User: The target is an MmcQ/YjbR family DNA-binding protein from Bacillota.

Target sequence: METRPYGELPLVFKLCGKVFAELYPEAGNYKITLKCEPTLADLYRRQFTDAVVRGYHCPRALWPYWNTVYFDKVPHDLIKRMIDHSYLEVVKKLTKVQRAGLPQNE

Starting nanobody, numbered sequentially: QVQLVESGGGSVQAGGSLRLSCAASGNTSDVFGFGWFRQGPGKEREGVASIFFGGIFIYYTDSVKGRFTISQDNAKNTIYLQMNSLKPEDTAMYFCAGQAFGGSGGSVINSFHYWGRGTQVTVSS

Co-folded model of the target and the binder:
Amino acid sequence: METRPYGELPLVFKLCGKVFAELYPEAGNYKITLKCEPTLADLYRRQFTDAVVRGYHCPRALWPYWNTVYFDKVPHDLIKRMIDHSYLEVVKKLTKVQRAGLPQNE
Amino acid sequence: QVQLVESGGGSVQAGGSLRLSCAASGNTSDVFGFGWFRQGPGKEREGVASIFFGGIFIYYTDSVKGRFTISQDNAKNTIYLQMNSLKPEDTAMYFCAGQAFGGSGGSVINSFHYWGRGTQVTVSS
Repeated sequence: METRPYGELPLVFKLCGKVFAELYPEAGNYKITLKCEPTLADLYRRQFTDAVVRGYHCPRALWPYWNTVYFDKVPHDLIKRMIDHSYLEVVKKLTKVQRAGLPQNE
Repeated sequence: QVQLVESGGGSVQAGGSLRLSCAASGNTSDVFGFGWFRQGPGKEREGVASIFFGGIFIYYTDSVKGRFTISQDNAKNTIYLQMNSLKPEDTAMYFCAGQAFGGSGGSVINSFHYWGRGTQVTVSS
């Protein structure tokens, strides 16, 4: 019968204890929930109406800041940029001490 | 089509190390994730480690955390599993698998479309 090679889904990825990605790597339901600057988040939802939606299971207060992306339905290079963007958006919410512990990127 | 070929298996004493390699060839552009699975005697196949989106996300099952390291060399289209502090319980056939965009899986293991033939790892006391 089926096994669960990843344990419980989604896979949750954190930066200093803060979620920056939730990945569903299951075919037929490929999606990833990512943080996004609110203006850009709205732009992506308008441009990719069926593939980018407000964050899955997100409370109403977080709707402007989180998108769920059906990543097999967007250009593959764009998903990598969306992931990078989410990392940087979470970095904005870290304390000075937390940021000092990260690899320097600029 | 994607072909996956594992190598690096063998026999080692408990506490030893092995490095497994998985050479990927063919049309790999649609493969967003790779994983190592293993199947021990009388057991079901289980996930060990996975790497997604060129290395951005890495997952390990609890029993190998801190001992095993998955990595990817994109220039060589090769995925590695460095196995340190090996235990007899790690004895298994180890498989490389690839996960591509698209498809209808219904489950995570059925979402892996490409599989290698496996390489045996045997850890003796």

Model: All structures and changes in binding discussed here come from prediction, with no measurement behind them.

User: What happens in the first step, D30N+Y59F+F101L+S104V?

Model: The modelled interface deteriorates sharply, and the variant cannot be placed reliably. In the parent, binder Tyr59 hydrogen-bonds to the backbone of target Tyr6, while binder Phe101 rests against target Phe71, Asp72 and His76. Removing the hydroxyl from one and the ring from the other may matter more than changing the peripheral positions 30 and 104.

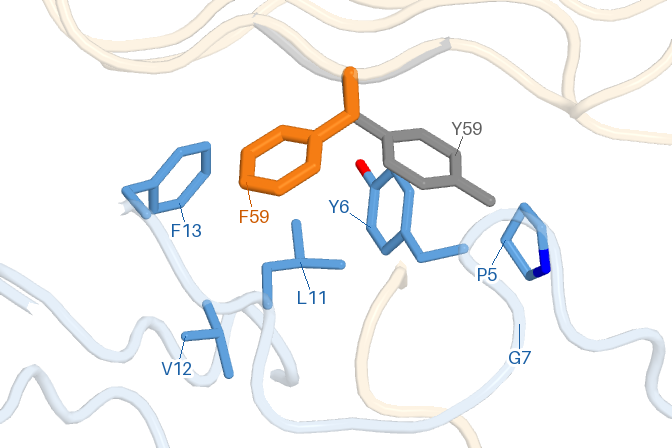
Y59F near target Tyr6 and Leu11, overlaid on the parent's pose, with the old side chain gray, the new one orange and target residues blue. Here and below, any dashes link polar atoms that lie close in one sampled model; the text counts only contacts that most of the models share.

User: What about F53L+Y59I+S107H+V108H?

Model: It deteriorates severely, leaving no dependable pose. The parent's Phe53 covers target Phe71, Ile79 and Ile83, and its Val108 nestles against target Pro5, Tyr6, Leu9 and Glu26. Losing the rings at 53 and 59 while putting a bulkier, polar histidine at 108 could disturb several greasy contacts at once.

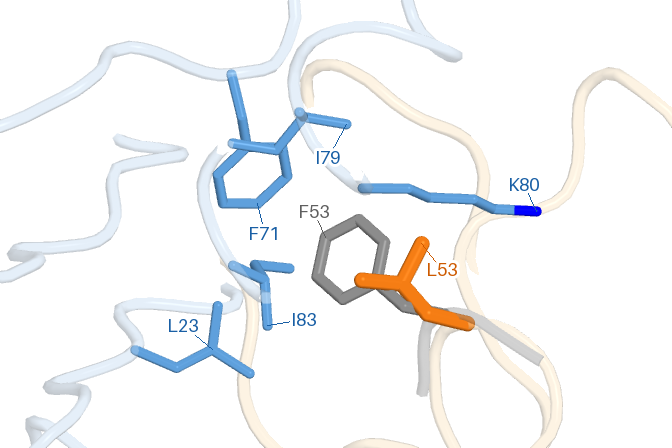
F53L near target Phe71, Ile79 and Ile83, overlaid on the parent's pose.

User: And F53W+F57Y+Q99R+F101Y?

Model: The modelled interface deteriorates greatly, with no trustworthy placement. Binder Phe57 ordinarily sits among target Phe13, Phe20, Ala21, Ile32 and Ile83, a nonpolar pocket with little to offer a hydroxyl. Crowding is also plausible, since every replacement is larger.

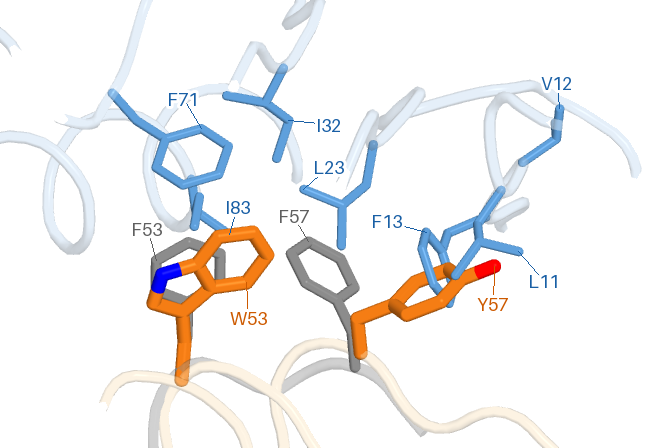
F57Y+F53W near target Phe13, Ile32 and Phe71, overlaid on the parent's pose.

User: How does F57L+Y59F+G102N+G103E fare?

Model: Here too the deterioration is large and the pose uncertain. The parent's Gly103 makes a backbone hydrogen bond with target Gly28, and replacing neighboring glycines may restrict that CDR3 turn. Binder position 59 also loses its hydroxyl and 57 its ring, so the cause cannot be singled out.

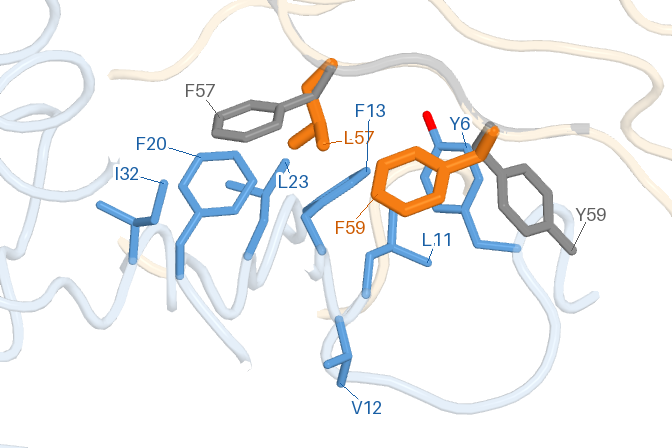
F57L+Y59F near target Tyr6, Phe13 and Phe20, overlaid on the parent's pose.

User: What does I109N+N110G do?

Model: The modelled interface holds about level, and the parent stays. Both binder residues only graze the target's N-terminal end beforehand, and their replacements contribute little contact. Elsewhere, binder Phe112 gains target Pro5, while binder Ser50 loses its hydrogen bond to target Tyr6.

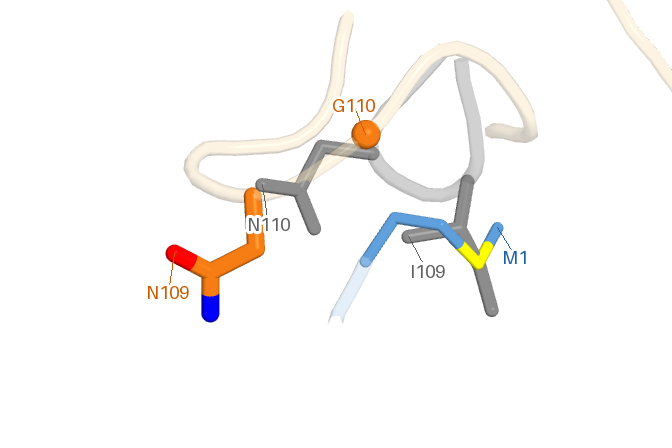
I109N+N110G with target Met1, the parent overlaid on the new pose.

User: Next is S50R+Q99F+S107T+S111N.

Model: A steep deterioration follows, and the binder shifts. Its Arg50 bonds to the backbone of target Pro5 in place of Tyr6. The new residues at binder 99, 107 and 111 give up hydrogen bonds to target Pro25, Glu26 and Ala27, respectively, which probably loosens CDR3's hold on that loop.

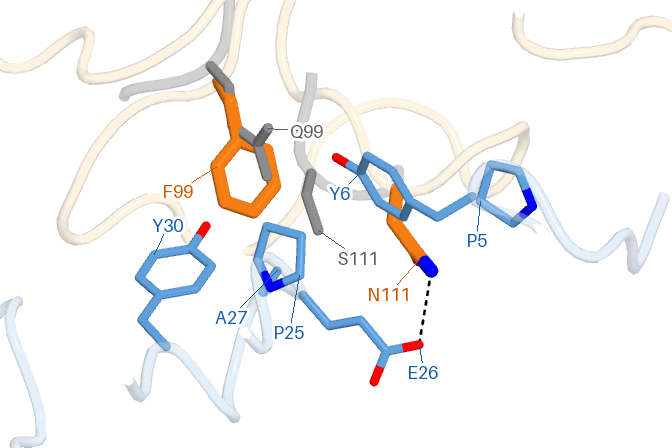
S111N+Q99F beside target Pro25, Glu26 and Ala27.

User: What comes of F32Y+G105S?

Model: The modelled interface deteriorates heavily. Binder Tyr32 keeps phenylalanine's contacts with target Tyr30 and Phe71 and adds a hydrogen bond to the Pro25 backbone. However, the backbone bonds from binder 105 and 103 to target Ala27 and Gly28 disappear. Serine may not suit that turn, or the new hydroxyl may displace it.

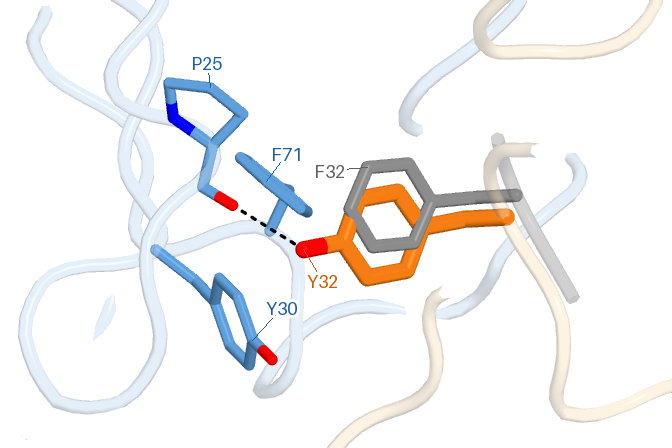
F32Y beside target Pro25, Tyr30 and Phe71.

User: And the step with F57L+N110G?

Model: The modelled interface improves, making this the parent. Binder Leu57 fills the pocket at target Phe13, Phe20, Ala21 and Ile83, though it no longer reaches Ile32. Nearby, binder Phe53 gains target Leu23 and binder Ile56 gains target Lys80, so the smaller side chain may let CDR2 settle more snugly. Binder Gly110 makes no lasting contact and was part of a neutral pair earlier, which points toward leucine without proving it.

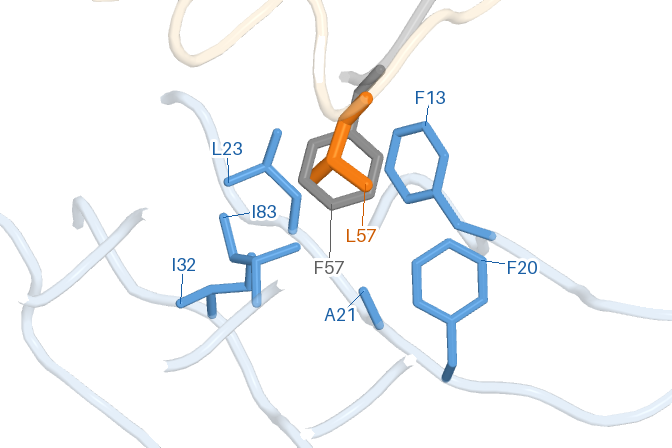
F57L among target Phe13, Phe20, Ile32 and Ile83.

User: How about F101W+I109N+F112R+H113Y?

Model: This improves the modelled interface, and all these mutations carry forward. Binder Trp101 offers a broader ring to the same target Phe71, Asp72 and His76. As the pose shifts, binder 112 leaves target Pro5 and Tyr6, binder 109 leaves target Thr3, and binder Tyr113 takes up Pro5. The binder's Phe37, Ser50 and Gln99 all gain interactions with target Tyr6, so the benefit may lie in the overall reseating.

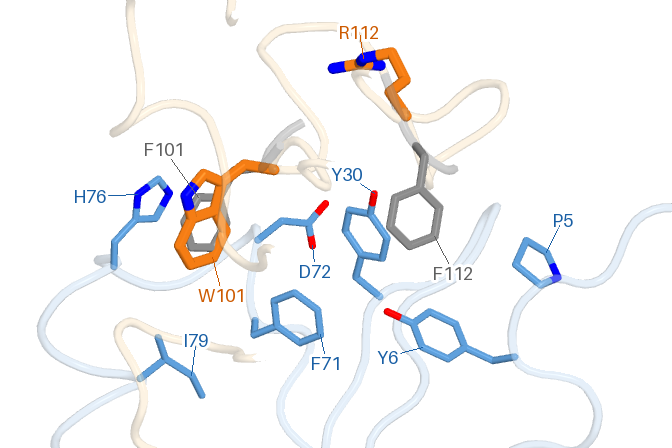
F101W+F112R with target Pro5, Tyr6, Phe71 and His76.

User: What follows from F52I+L57F+Y59M+R112M?

Model: The modelled interface deteriorates badly and the pose moves. Binder Phe52 spans target Tyr6, Leu11, Phe13, Leu23 and Pro25, whereas isoleucine reaches only Tyr6 and Leu23. Binder Met59 keeps tyrosine's partners and Phe57 regains target Ile32, but binder Gly47 loses its backbone bond to target Pro5. The ring at 52 looks hard to replace, although it is not tested alone.

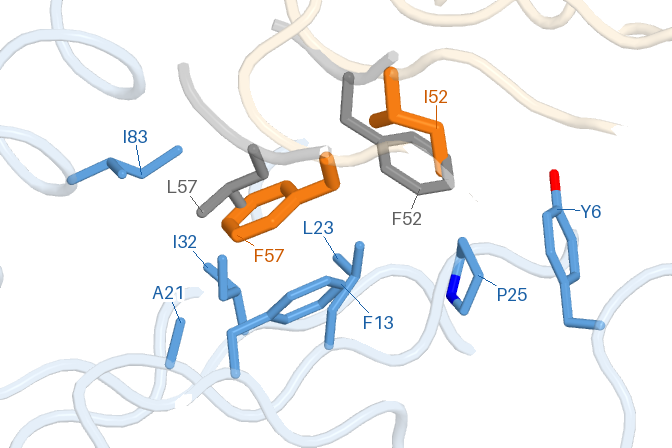
L57F+F52I among target Tyr6, Phe13, Leu23 and Ile32.

User: And S50T+F52A+I58T+Y59R?

Model: The deterioration is drastic, with no credible pose. The parent's Ser50, Phe52 and Tyr59 all meet target Tyr6. Alanine strips away the central ring, and arginine brings charge toward target Leu11 and Phe13, either of which could undo this largely hydrophobic patch.

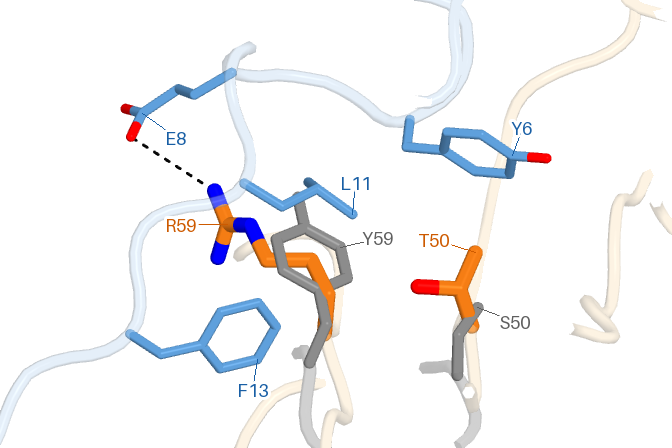
Y59R+S50T near target Tyr6, Leu11 and Phe13.

User: What does F52Y+Q99K+W101Y+G110S give?

Model: The modelled interface deteriorates. Binder Tyr52 loses touch with target Tyr6 and Phe13, and binder Lys99 lacks glutamine's hydrogen bonds to target Tyr6 and Pro25. Binder Tyr101 keeps tryptophan's partners, so the contacts point more toward 52 and 99.

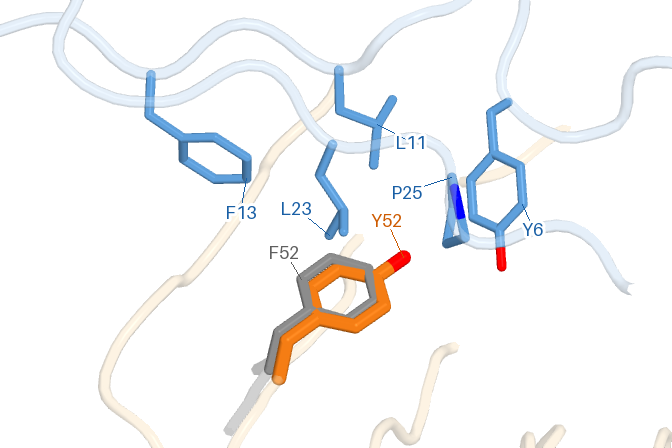
F52Y among target Tyr6, Leu11, Phe13 and Leu23.

User: How does S50K+I56N turn out?

Model: It deteriorates, even though binder Asn56 stays against target Lys80 and Ile83 and adds a hydrogen bond to Asp84. Binder Lys50 abandons serine's bond to target Tyr6, and binder Phe37 and Gln99 no longer lie against that ring. A long, charged side chain seems a poor fit there, though losing isoleucine's greasy surface may also cost something.

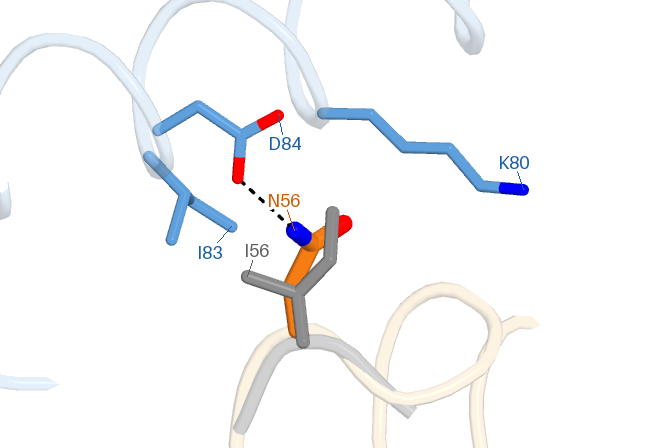
I56N beside target Lys80, Ile83 and Asp84.

User: What about F52Y+I58T+W101Y+S111T?

Model: The modelled interface deteriorates substantially. Binder Tyr52 retains only target Leu11 and Leu23, and binder Ser50 loses its bond to target Tyr6. Binder 58 stays marginal. New hydrogen bonds from binder Tyr101 to target His76 and from binder Thr111 to the target's Pro25 backbone apparently cannot make up for the lost packing.

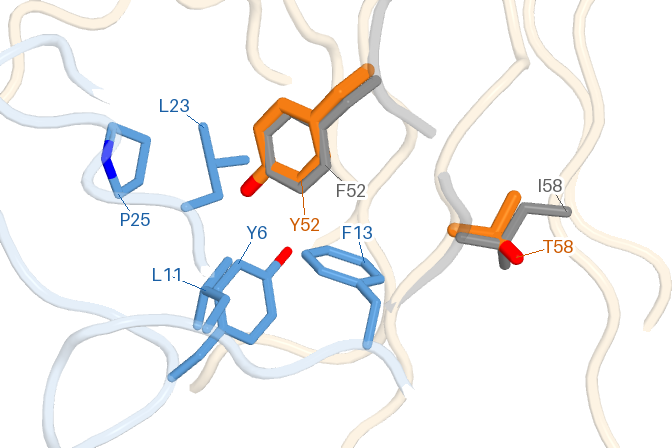
F52Y+I58T near target Tyr6, Leu11 and Phe13.

User: And Q99L+A100P+G102S+S107V?

Model: The modelled interface improves, and this variant becomes the parent. Binder Leu99 gives up glutamine's hydrogen bonds but keeps a nonpolar contact with target Tyr6. Binder Tyr113 now also meets Tyr6 and takes over bonding to the target's Pro25 backbone. Binder Pro100 preserves the backbone bond to target Tyr30 and may stiffen CDR3, while 102 and 107 make little contact. The credit belongs to the set.

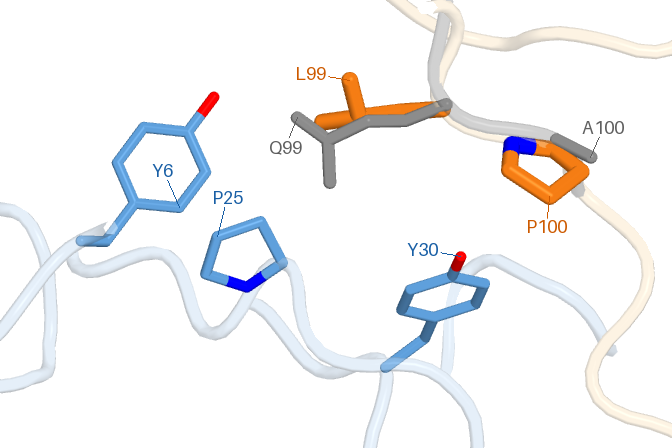
Q99L+A100P beside target Tyr6, Pro25 and Tyr30.

User: What happens in the step F32D+P100A?

Model: There is a major deterioration, with a shifted pose. Binder Phe32 lies against target Pro25, Tyr30 and Phe71, but aspartate leaves them to hydrogen-bond with His76. Binder 100 also loses its bond to target Tyr30. Since alanine made that bond in earlier parents, replacing the ring with a charge is the likelier cause.

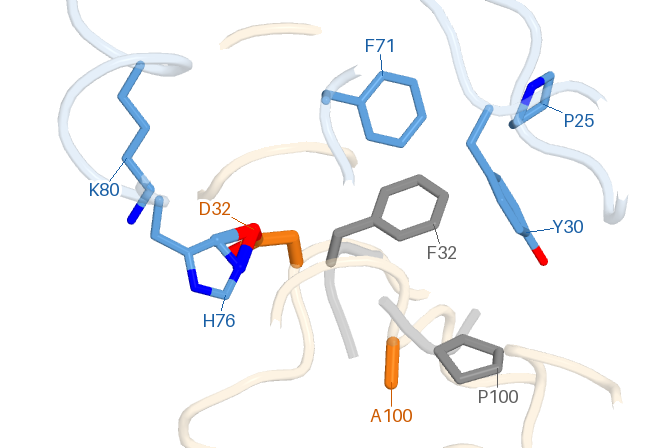
F32D+P100A near target Tyr30, Phe71 and His76.

User: How about F52N+F53G+L57I+L99P?

Model: The modelled interface deteriorates so far that no placement is reliable. The parent's Phe52 and Phe53 together cover the target's hydrophobic face from Tyr6 to Ile83, which asparagine and glycine could hardly do. The effects of branching at binder 57 and proline at 99 cannot be separated from that loss.

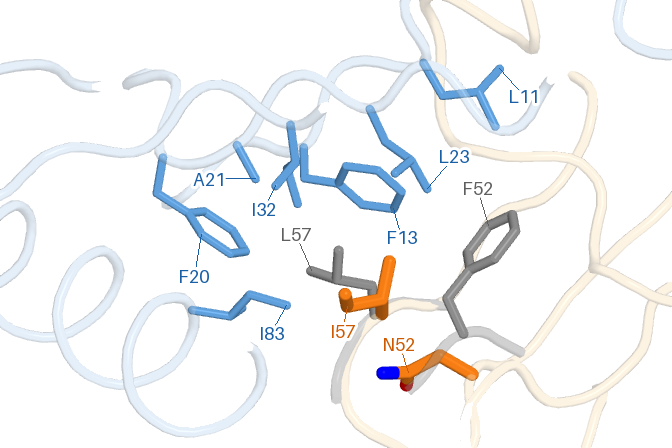
L57I+F52N near target Phe13, Leu23 and Ile83, overlaid on the parent's pose.

User: And F52Y+N109V?

Model: The modelled interface deteriorates. Binder Tyr52 hydrogen-bonds to target Tyr6 but no longer packs against it, and binder Leu99 loses that ring too. Binder Trp115 also leaves target Pro5. Position 109 stays clear of the target with either residue, so the hydroxyl at 52 is the probable cause, consistent with the other F52Y variants.

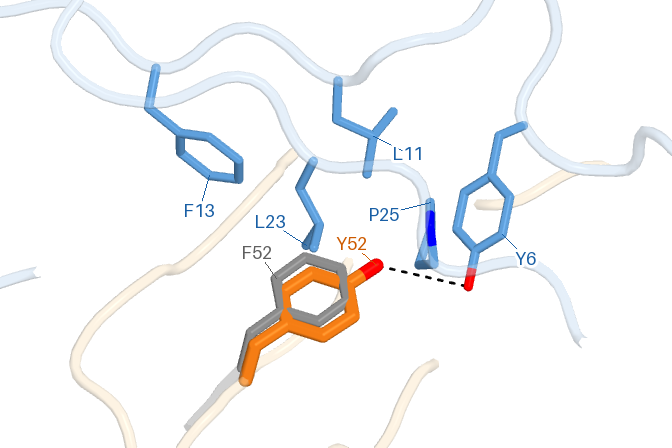
F52Y beside target Tyr6, Leu11, Phe13 and Pro25.

User: Which design is best overall?

Model: It is the one combining F57L+N110G, F101W+I109N+F112R+H113Y and Q99L+A100P+G102S+S107V. Its modelled interface is confidently predicted and greatly improved over the start.

Its sequence: QVQLVESGGGSVQAGGSLRLSCAASGNTSDVFGFGWFRQGPGKEREGVASIFFGGILIYYTDSVKGRFTISQDNAKNTIYLQMNSLKPEDTAMYFCAGLPWSGSGGVVNGSRYYWGRGTQVTVSS

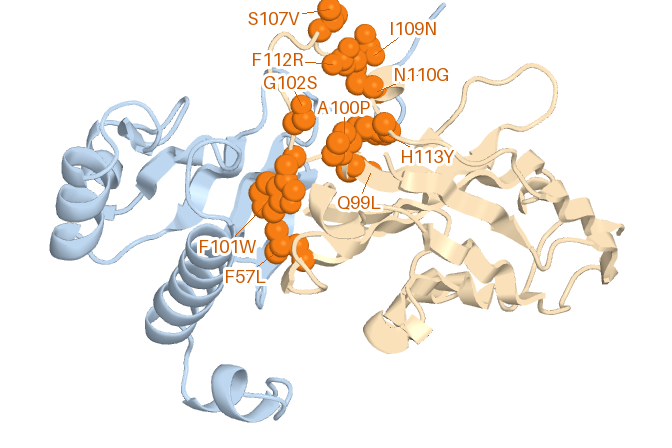
The whole final complex, with the target pale blue, the binder pale orange and side chains that differ from the start as orange spheres.

User: What does this target want from a binder?

Model: The predictions favor close nonpolar packing, led by CDR2. Binder Phe52 spans the target from Tyr6 to Pro25, Phe53 covers target Leu23, Phe71, Ile79 and Ile83, Leu57 fits against target Phe13 and Phe20, and Ile56 lies along target Lys80 and Ile83. Aromatic rings at binder 32 and 101, phenylalanine and tryptophan in the best design, flank target Phe71.

Target Tyr6 is the other focus. It is best served by a small hydrogen-bonding serine at binder 50, surrounded by binder Phe37, Tyr59, Leu99 and Tyr113. Backbone bonds from binder Gly47 to target Pro5 and from binder Pro100 to target Tyr30 help hold the arrangement, while binder 109 and 110 appear tolerant.

With the caveat that mutations always came in groups, the predictions argue against tyrosine or smaller residues at binder 52, long basic side chains at 50, charge at 32, and giving up the rings at 53 or 59. A new hydrogen bond seldom seems worth the loss of hydrophobic packing here.